The target was an antitoxin Xre/MbcA/ParS-like toxin-binding domain-containing protein from Saccharospirillaceae.

Target sequence: MTIGTWDPDADQAHISPEQLKAALAYTDPETFPAQAPAELMPIQALMKSPRSVWQPLLAALSSSDLGELCRFFTLAEARWADWFGGDKNPVIWIYKDLKARGDMPDKALALWIKAHSENRFLPHGNLLG

Starting antibody Fv, with its heavy (H:) and light (L:) chains each numbered sequentially: VH: EVQLQQSGAELVRAGSSVKMSCKASGYTFTKYSINWVKQRPGQGLEWIGYILPKHDLIKYNEKFKGKTTLTVDKSSSTAYMQLRSLTSEDSAVYFCARLLPGGDLLGFDYWGQGTTLTVSS VL: DIQMTQTTSSLSASLGDRVTISCRASQDISNQLNWYQQKPDGTVKLLIYYTSNLQSGVPSRFSGSGSGTDYSLTISNLEQEDIATYFCQQNYNYPLTFGGGTKLEIK

Here is the predicted structure of the unmutated complex.
Amino acid sequence: MTIGTWDPDADQAHISPEQLKAALAYTDPETFPAQAPAELMPIQALMKSPRSVWQPLLAALSSSDLGELCRFFTLAEARWADWFGGDKNPVIWIYKDLKARGDMPDKALALWIKAHSENRFLPHGNLLG
Amino acid sequence: EVQLQQSGAELVRAGSSVKMSCKASGYTFTKYSINWVKQRPGQGLEWIGYILPKHDLIKYNEKFKGKTTLTVDKSSSTAYMQLRSLTSEDSAVYFCARLLPGGDLLGFDYWGQGTTLTVSS
Amino acid sequence: DIQMTQTTSSLSASLGDRVTISCRASQDISNQLNWYQQKPDGTVKLLIYYTSNLQSGVPSRFSGSGSGTDYSLTISNLEQEDIATYFCQQNYNYPLTFGGGTKLEIK
Repeated sequence: MTIGTWDPDADQAHISPEQLKAALAYTDPETFPAQAPAELMPIQALMKSPRSVWQPLLAALSSSDLGELCRFFTLAEARWADWFGGDKNPVIWIYKDLKARGDMPDKALALWIKAHSENRFLPHGNLLG
Repeated sequence: EVQLQQSGAELVRAGSSVKMSCKASGYTFTKYSINWVKQRPGQGLEWIGYILPKHDLIKYNEKFKGKTTLTVDKSSSTAYMQLRSLTSEDSAVYFCARLLPGGDLLGFDYWGQGTTLTVSS
Repeated sequence: DIQMTQTTSSLSASLGDRVTISCRASQDISNQLNWYQQKPDGTVKLLIYYTSNLQSGVPSRFSGSGSGTDYSLTISNLEQEDIATYFCQQNYNYPLTFGGGTKLEIK
């Protein structure tokens, strides 16, 4: 499309890196809360957002934190109502960012994601070989 | 058994700083946040902030930003709170308490015994 | 900030009585309400979390209820060891906040 189609998600849904980093508290499947904490609801609003919305947020975080956020988003989508991301789950965008910065996730993370998700779009070893 | 052992009472002059400790034992230190709570007589309980050791994730109550610094030493399973520019308003009992982020236990399930701070002129 | 109000600051009752301590939030906190007991020696323990769940080791004479903005702690069959100050606390949003406390005395 060459004419002025505007992507409303790029302009309407924003969170700060600090709001995203709050999710780092919730990465353990054994203690993952049954209901989403209220402070994370701004993140929930972005679960179906395109890569362009996520890219600047992810760039502000370390590779180590991004790996842990993969665990958060995997569990959140699998366990909380209304946190479905599907083919727009942020794990997908995080993996692309990590690959682009040269910090390729190891196979252990991909296998962990496979063990904790039914989402066929998430990395689970096949994308890495 | 879970324990949070706090450092002893402090008597300090106004304008100085103090650093108190909370040593954890009996559980996986990095799995729980350490929360700090202030209690002045007649003022009730005030939440100061937390530190989650696994990620050095820190959150402050806005009222206490600039007054406090929260740190941890993972090797000794000890959390610290530093208070600066002390005034008489800082005289209180300070508790540490642990919170399991997001688990079925949404409360501060274990508390330290408290550290009494007295600020003198 | 979410304000937590315990309108009764002090309460006297007799051994064996049933006592209800109220707590009101300034907004809906979705049942994310805890109750703590502070004994006269200053020690604090969790009694009830998420409105009505009894913490391990807490006697069954303690119970919690409520929803939305209105919550209560009930102590049935009061015993001498129940002399304490009781605080509610919301864990719904930051900053975490406590009620002003209700001091329970036994006649």

Every structure and every effect of a substitution was computed, not measured.

## Variant 1: H:K54H/L:Y94N

With H:K54H/L:Y94N, recognition of the target was predicted to deteriorate sharply. In the starting design, H:K54 had grazed target T27 and E68, while L:Y94 lay against target E39. The variant had no reliable placement on the target. Losing a positive charge or an aromatic face could have mattered, but we could not separate them, and the starting design remained the running best.

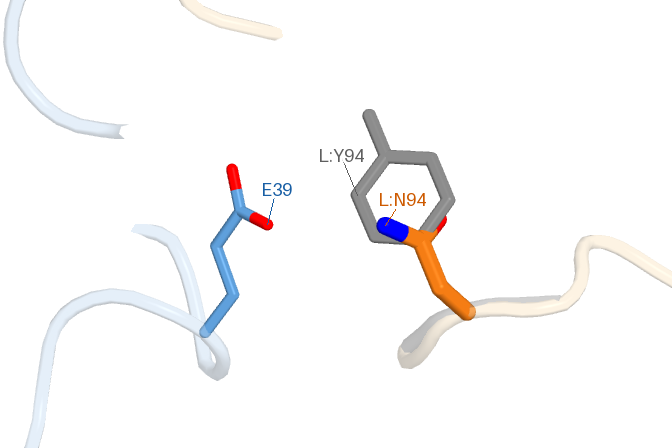
L:Y94N beside target E39, overlaid on the earlier pose, with the old side chain gray, the new one orange and the target blue. Dashes in these pictures mark polar contacts in a single prediction; the text follows the consensus of the predictions, so the two can differ.

## Variant 2: H:L57Q/H:P101D

The H:L57Q/H:P101D variant's engagement likely faded drastically. H:L57 had rested on target K21 and A25, and H:P101 on target A25 and Y26. Both substitutions put polar groups where hydrocarbon had covered this patch, a plausible reason why no convincing complex emerged.

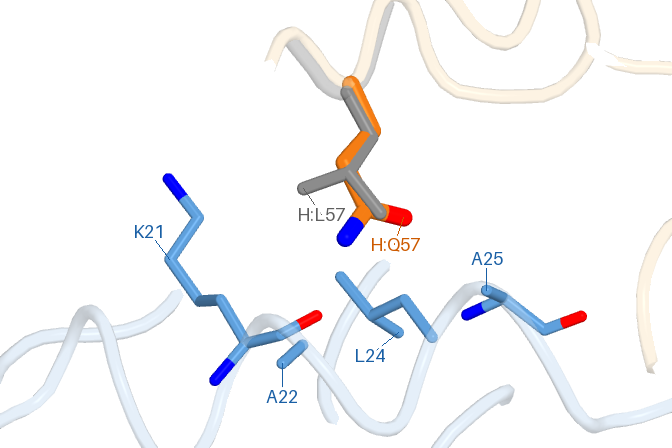
H:L57Q overlaid on the earlier pose, with target K21, A22, L24 and A25.

## Variant 3: H:G102I

The modelled interaction made by H:G102I lost a great deal of strength against the running best. H:G102, in the third heavy-chain binding loop, had brushed target Y26, T31 and P33. Isoleucine left the binding mode uncertain, perhaps because this pose had little room for a bulky hydrophobic group.

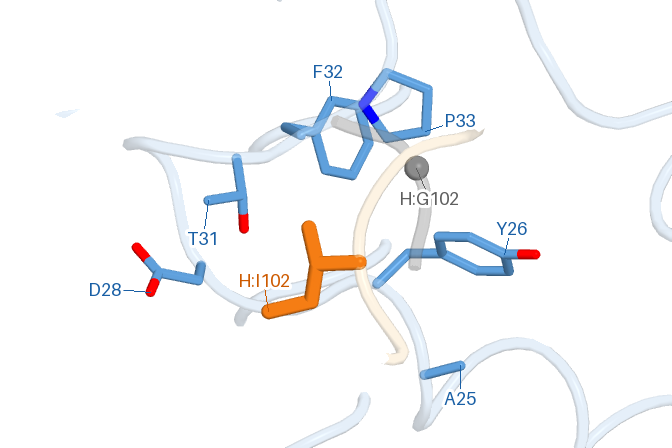
H:G102I among target A25, Y26, D28, T31, F32 and P33.

## Variant 4: H:K31H/H:G102M

By prediction, H:K31H/H:G102M made the antibody bind far worse. H:K31 had no consistent target partner, and H:G102 only its light contacts. Again we had no dependable pose. Methionine may have crowded the site as isoleucine seemed to, although the histidine could also have contributed.

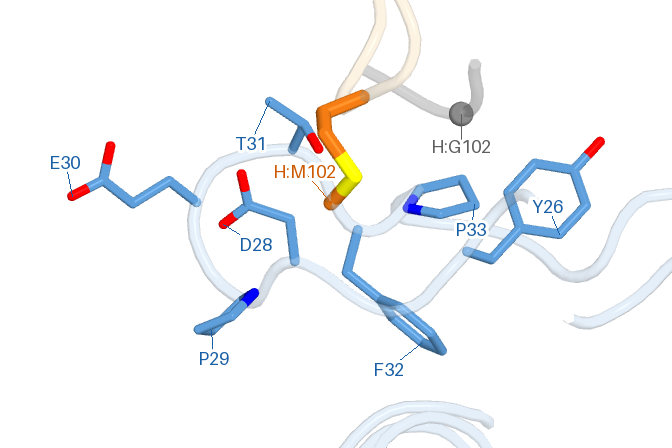
H:G102M overlaid on the earlier pose, with target Y26 and D28 through P33.

## Variant 5: L:Y94R

Expected binding after L:Y94R was much weaker. You might have thought arginine would pair with target E39, yet the variant found no trustworthy pose. The tyrosine had packed against that glutamate, which suggested that a flat ring was more useful here than an opposite charge.

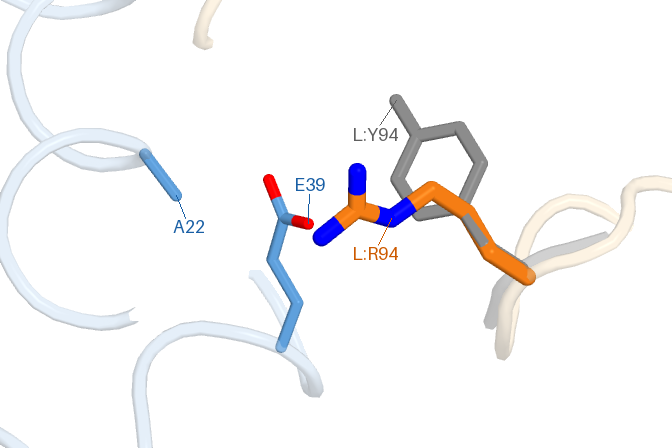
L:Y94R overlaid on the earlier pose, with target A22 and E39.

## Variant 6: L:Y50T/L:Y94F

With L:Y50T/L:Y94F, recognition was predicted to improve. L:Y50 had only skimmed target Q35, and the threonine made no lasting contact. L:F94 kept the packing on target E39, so the tyrosine's hydroxyl appeared dispensable. These contacts did not explain the gain or assign it to either substitution. We carried both forward as the running best.

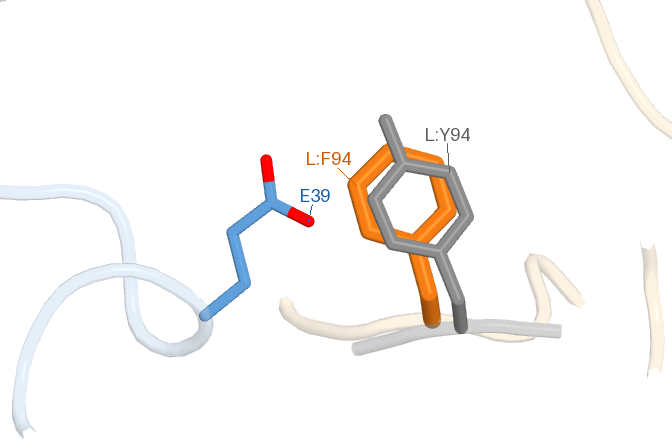
L:Y94F beside target E39.

## Variant 7: H:D104G/L:N91G

The H:D104G/L:N91G variant's engagement likely intensified. Neither position touched the target consistently, before or after, but the pose shifted. H:K31 now packed on target D28 and formed a salt bridge with target E30, which also hydrogen-bonded to H:Y32. In exchange, H:H55 lost its packing and backbone hydrogen bond with target L24, and H:L100 left target T31.

Glycines may have let the loops resettle, and removing an aspartate may have eased the approach to an acidic surface. The pair joined the running best, their separate contributions unknown.

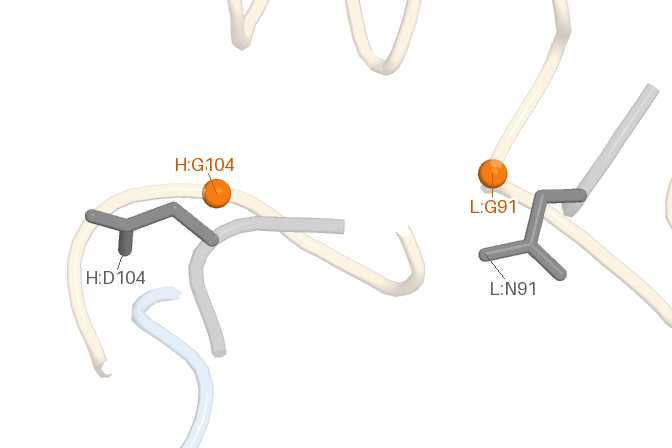
H:D104G and L:N91G, with no target residue near enough to be drawn.

## Variant 8: H:L57F/H:L99A

The computed interaction made by H:L57F/H:L99A fell far below the strength of the running best. H:L57 had sat on target L24 and A25, whereas phenylalanine sat on target K21 and A22. Alanine gave up H:L99's faint touch on target T31. As the pose moved, H:K31 gained a salt bridge with target D28 and H:H55 regained target L24, but H:Y32 lost its hold on target E30 and T31. That loss may have outweighed the gains, whichever substitution caused it.

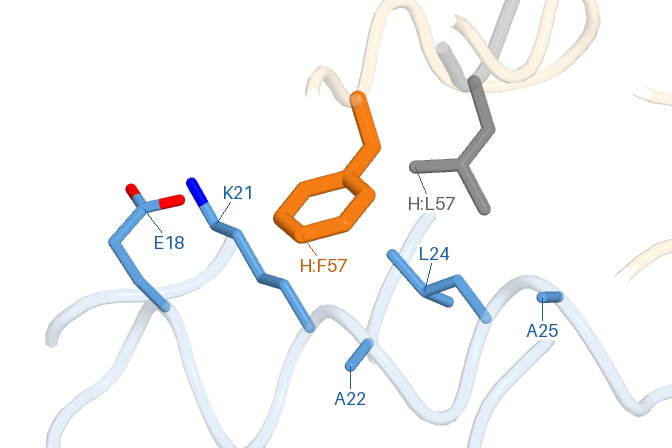
H:L57F with target E18, K21, A22, L24 and A25.

## Variant 9: H:K31N

In the prediction, H:K31N made the antibody bind much worse. The lysine had packed on target D28 and paired with target E30; the shorter, neutral asparagine merely grazed target D28 and T31. H:K54 also lost its salt bridge with target E68, although H:H55 recovered its hydrogen bond to the target L24 backbone. Reach and positive charge seemed important beside this acidic loop.

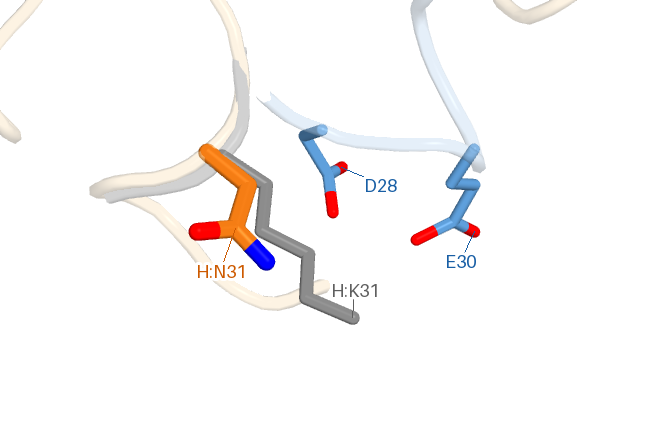
H:K31N near target D28 and E30.

## Variant 10: H:L99I

Predicted binding after H:L99I was about the same. The leucine's marginal contact with target T31 disappeared, and H:L105 traded packing on target P37 for target A34. A similarly sized hydrophobic residue apparently served equally well at this peripheral position, and we kept leucine.

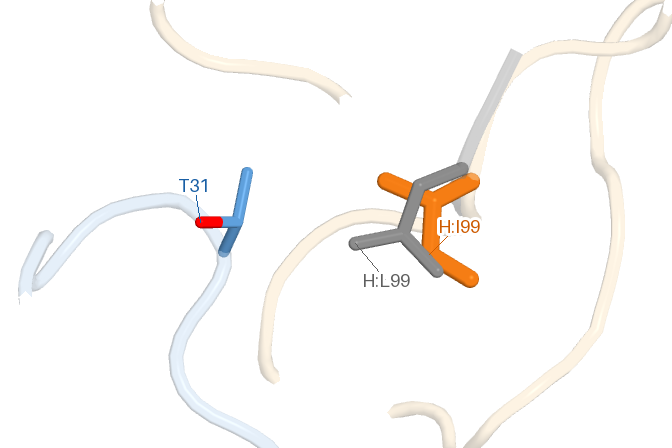
H:L99I near target T31.

## Variant 11: H:G102H

With H:G102H, recognition was expected to continue essentially unaltered. In the shifted pose, the glycine's backbone had hydrogen-bonded to the backbones of target E30 and A34. Histidine kept the E30 bond and added packing there, but lost the A34 bond, while H:L105 left target P37. The trade seemed even, and glycine stayed. Unlike isoleucine and methionine, this large side chain was tolerated, perhaps through its polarity or the changed pose.

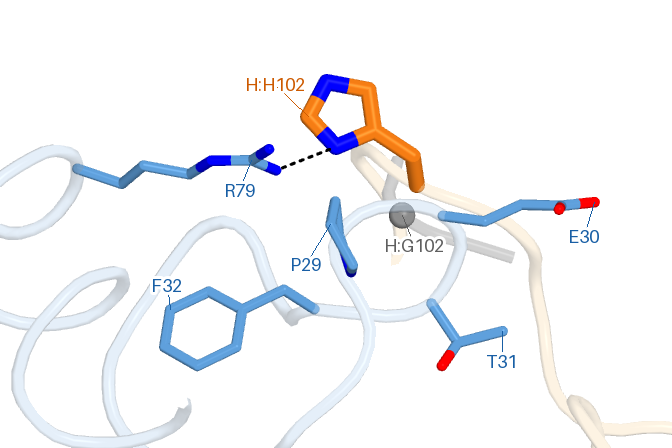
H:G102H with target P29 through F32 and R79.

## Variant 12: L:Y92I

The L:Y92I variant's engagement likely faded. Tyrosine had packed on target A38, and isoleucine instead made a backbone-to-backbone hydrogen bond with it. That bond apparently could not replace a broad ring covering the small alanine, so tyrosine remained.

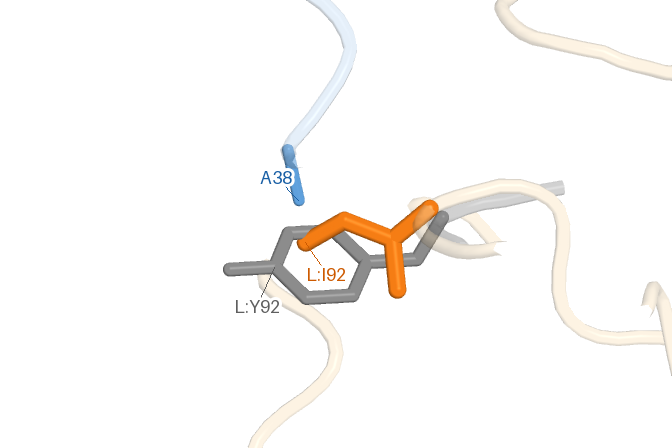
L:Y92I beside target A38.

## Variant 13: H:Y50L/H:H55K

The modelled interaction made by H:Y50L/H:H55K lost considerable strength against the running best. H:Y50 had lightly touched target A25, and H:H55 had lain against target E68. Although lysine offered the glutamate an opposite charge, no credible complex formed. Either lost ring might have been responsible.

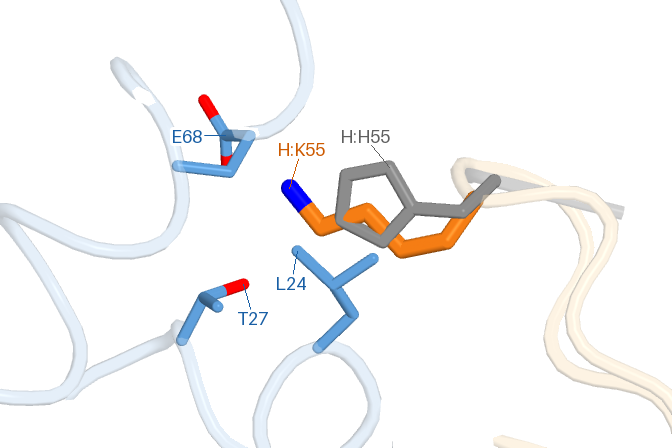
H:H55K overlaid on the earlier pose, with target L24, T27 and E68.

## Variant 14: H:H55F/H:L105P

As computed, H:H55F/H:L105P made the antibody bind far worse. H:H55 had contacted target E68, and H:L105 had covered target P33 and P37; the variant could not be placed with confidence. Phenylalanine lacked histidine's polar nitrogens, and proline may have distorted the loop, so either was a suspect.

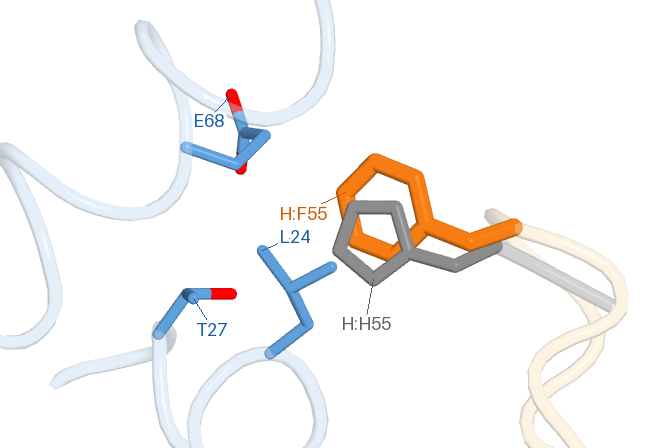
H:H55F with target L24, T27 and E68.

## Variant 15: H:Y32V

Expected binding after H:Y32V was weaker. Tyrosine had hydrogen-bonded to target E30 and packed on target E30 and T31. Valine scarcely reached T31, and H:G102 lost its backbone bond to E30 as well. A new H:K31 salt bridge with target D28 and H:P101 packing on target T31 apparently did not compensate for the missing ring and hydroxyl.

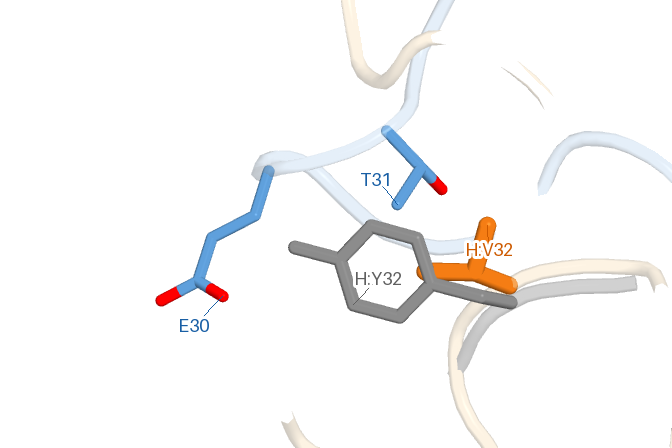
H:Y32V near target E30 and T31.

## Variant 16: H:G102T

With H:G102T, recognition was predicted to improve. Threonine kept glycine's backbone bond to target E30, packed on that residue, and added hydrogen bonds to target R79 and the target F32 backbone. The backbone bond to target A34 passed to H:G104, while H:L105 let go of target P33 and P37.

Threonine branches as isoleucine does, but it is smaller and carries a hydroxyl, which probably suited these polar partners. Isoleucine had been tried before the pose shifted, however, so the comparison was imperfect. This variant became the running best.

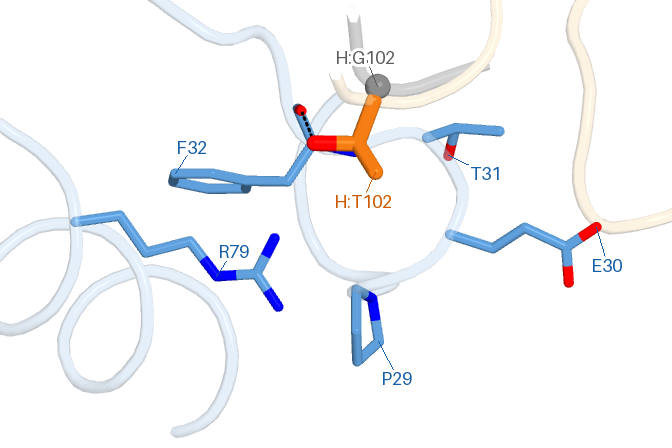
H:G102T with target P29 through F32 and R79.

## Variant 17: H:L52E/L:Y92S

The H:L52E/L:Y92S variant's engagement likely faded steeply. H:L52 had packed on target A25, while L:Y92 had both covered target A38 and bonded to its backbone. No reliable pose remained. A charge against one alanine and a missing ring against the other were both plausible costs, and we kept neither substitution.

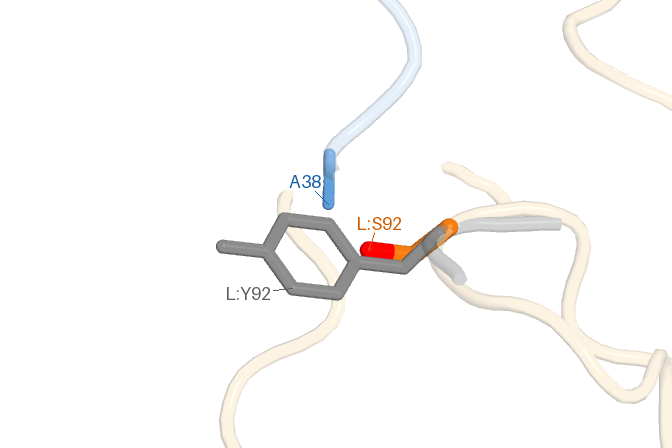
L:Y92S beside target A38.

## What the predictions favored

The best design overall combined H:G102T/H:D104G/L:Y50T/L:N91G/L:Y94F. It had a confidently modelled interface and was predicted to bind far better than the start.

Final sequence: VH: EVQLQQSGAELVRAGSSVKMSCKASGYTFTKYSINWVKQRPGQGLEWIGYILPKHDLIKYNEKFKGKTTLTVDKSSSTAYMQLRSLTSEDSAVYFCARLLPTGGLLGFDYWGQGTTLTVSS VL: DIQMTQTTSSLSASLGDRVTISCRASQDISNQLNWYQQKPDGTVKLLIYTTSNLQSGVPSRFSGSGSGTDYSLTISNLEQEDIATYFCQQGYNFPLTFGGGTKLEIK

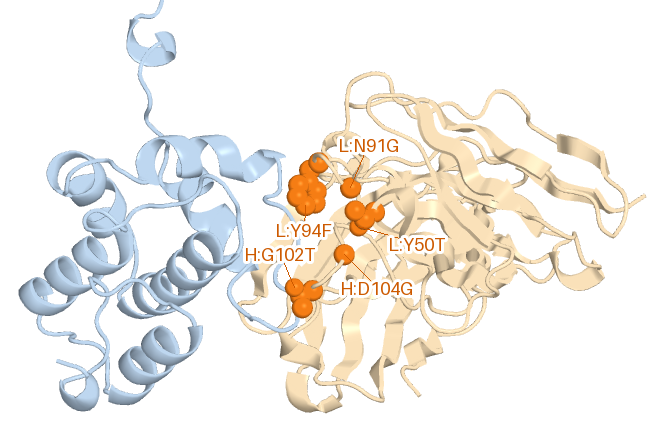
The whole final complex, target pale blue and binder pale orange, with side chains that differ from the start as orange spheres.

So what did this target want? Above all, the predictions favored a grip on its loop from D28 to A34: a long positive side chain at H:31 and a tyrosine at H:32, both reaching target E30, and a small hydroxyl-bearing residue at H:102 linking the target backbone and R79. Glycines at H:104 and L:91 were favored as a pair.

Around that center, the final model had leucines at H:52 and H:57 on target A25, and aromatic rings at L:92 and L:94 on target A38 and E39. H:K54 and H:K59 paired with target E68 and E39 respectively, and H:H55 met target T27 and E68. H:L106 on target P37 and L:Q32 on target Q35 also featured, though neither was varied.

The predictions argued against shortening and neutralizing H:31, removing the rings at H:32, L:92 or L:94, and, at least in the original pose, putting hydrophobic bulk at H:102. Polar replacements around target A25 also fared badly, though only paired substitutions tested them. Finally, a nearby glutamate was not reason enough to add a positive charge where a ring already packed.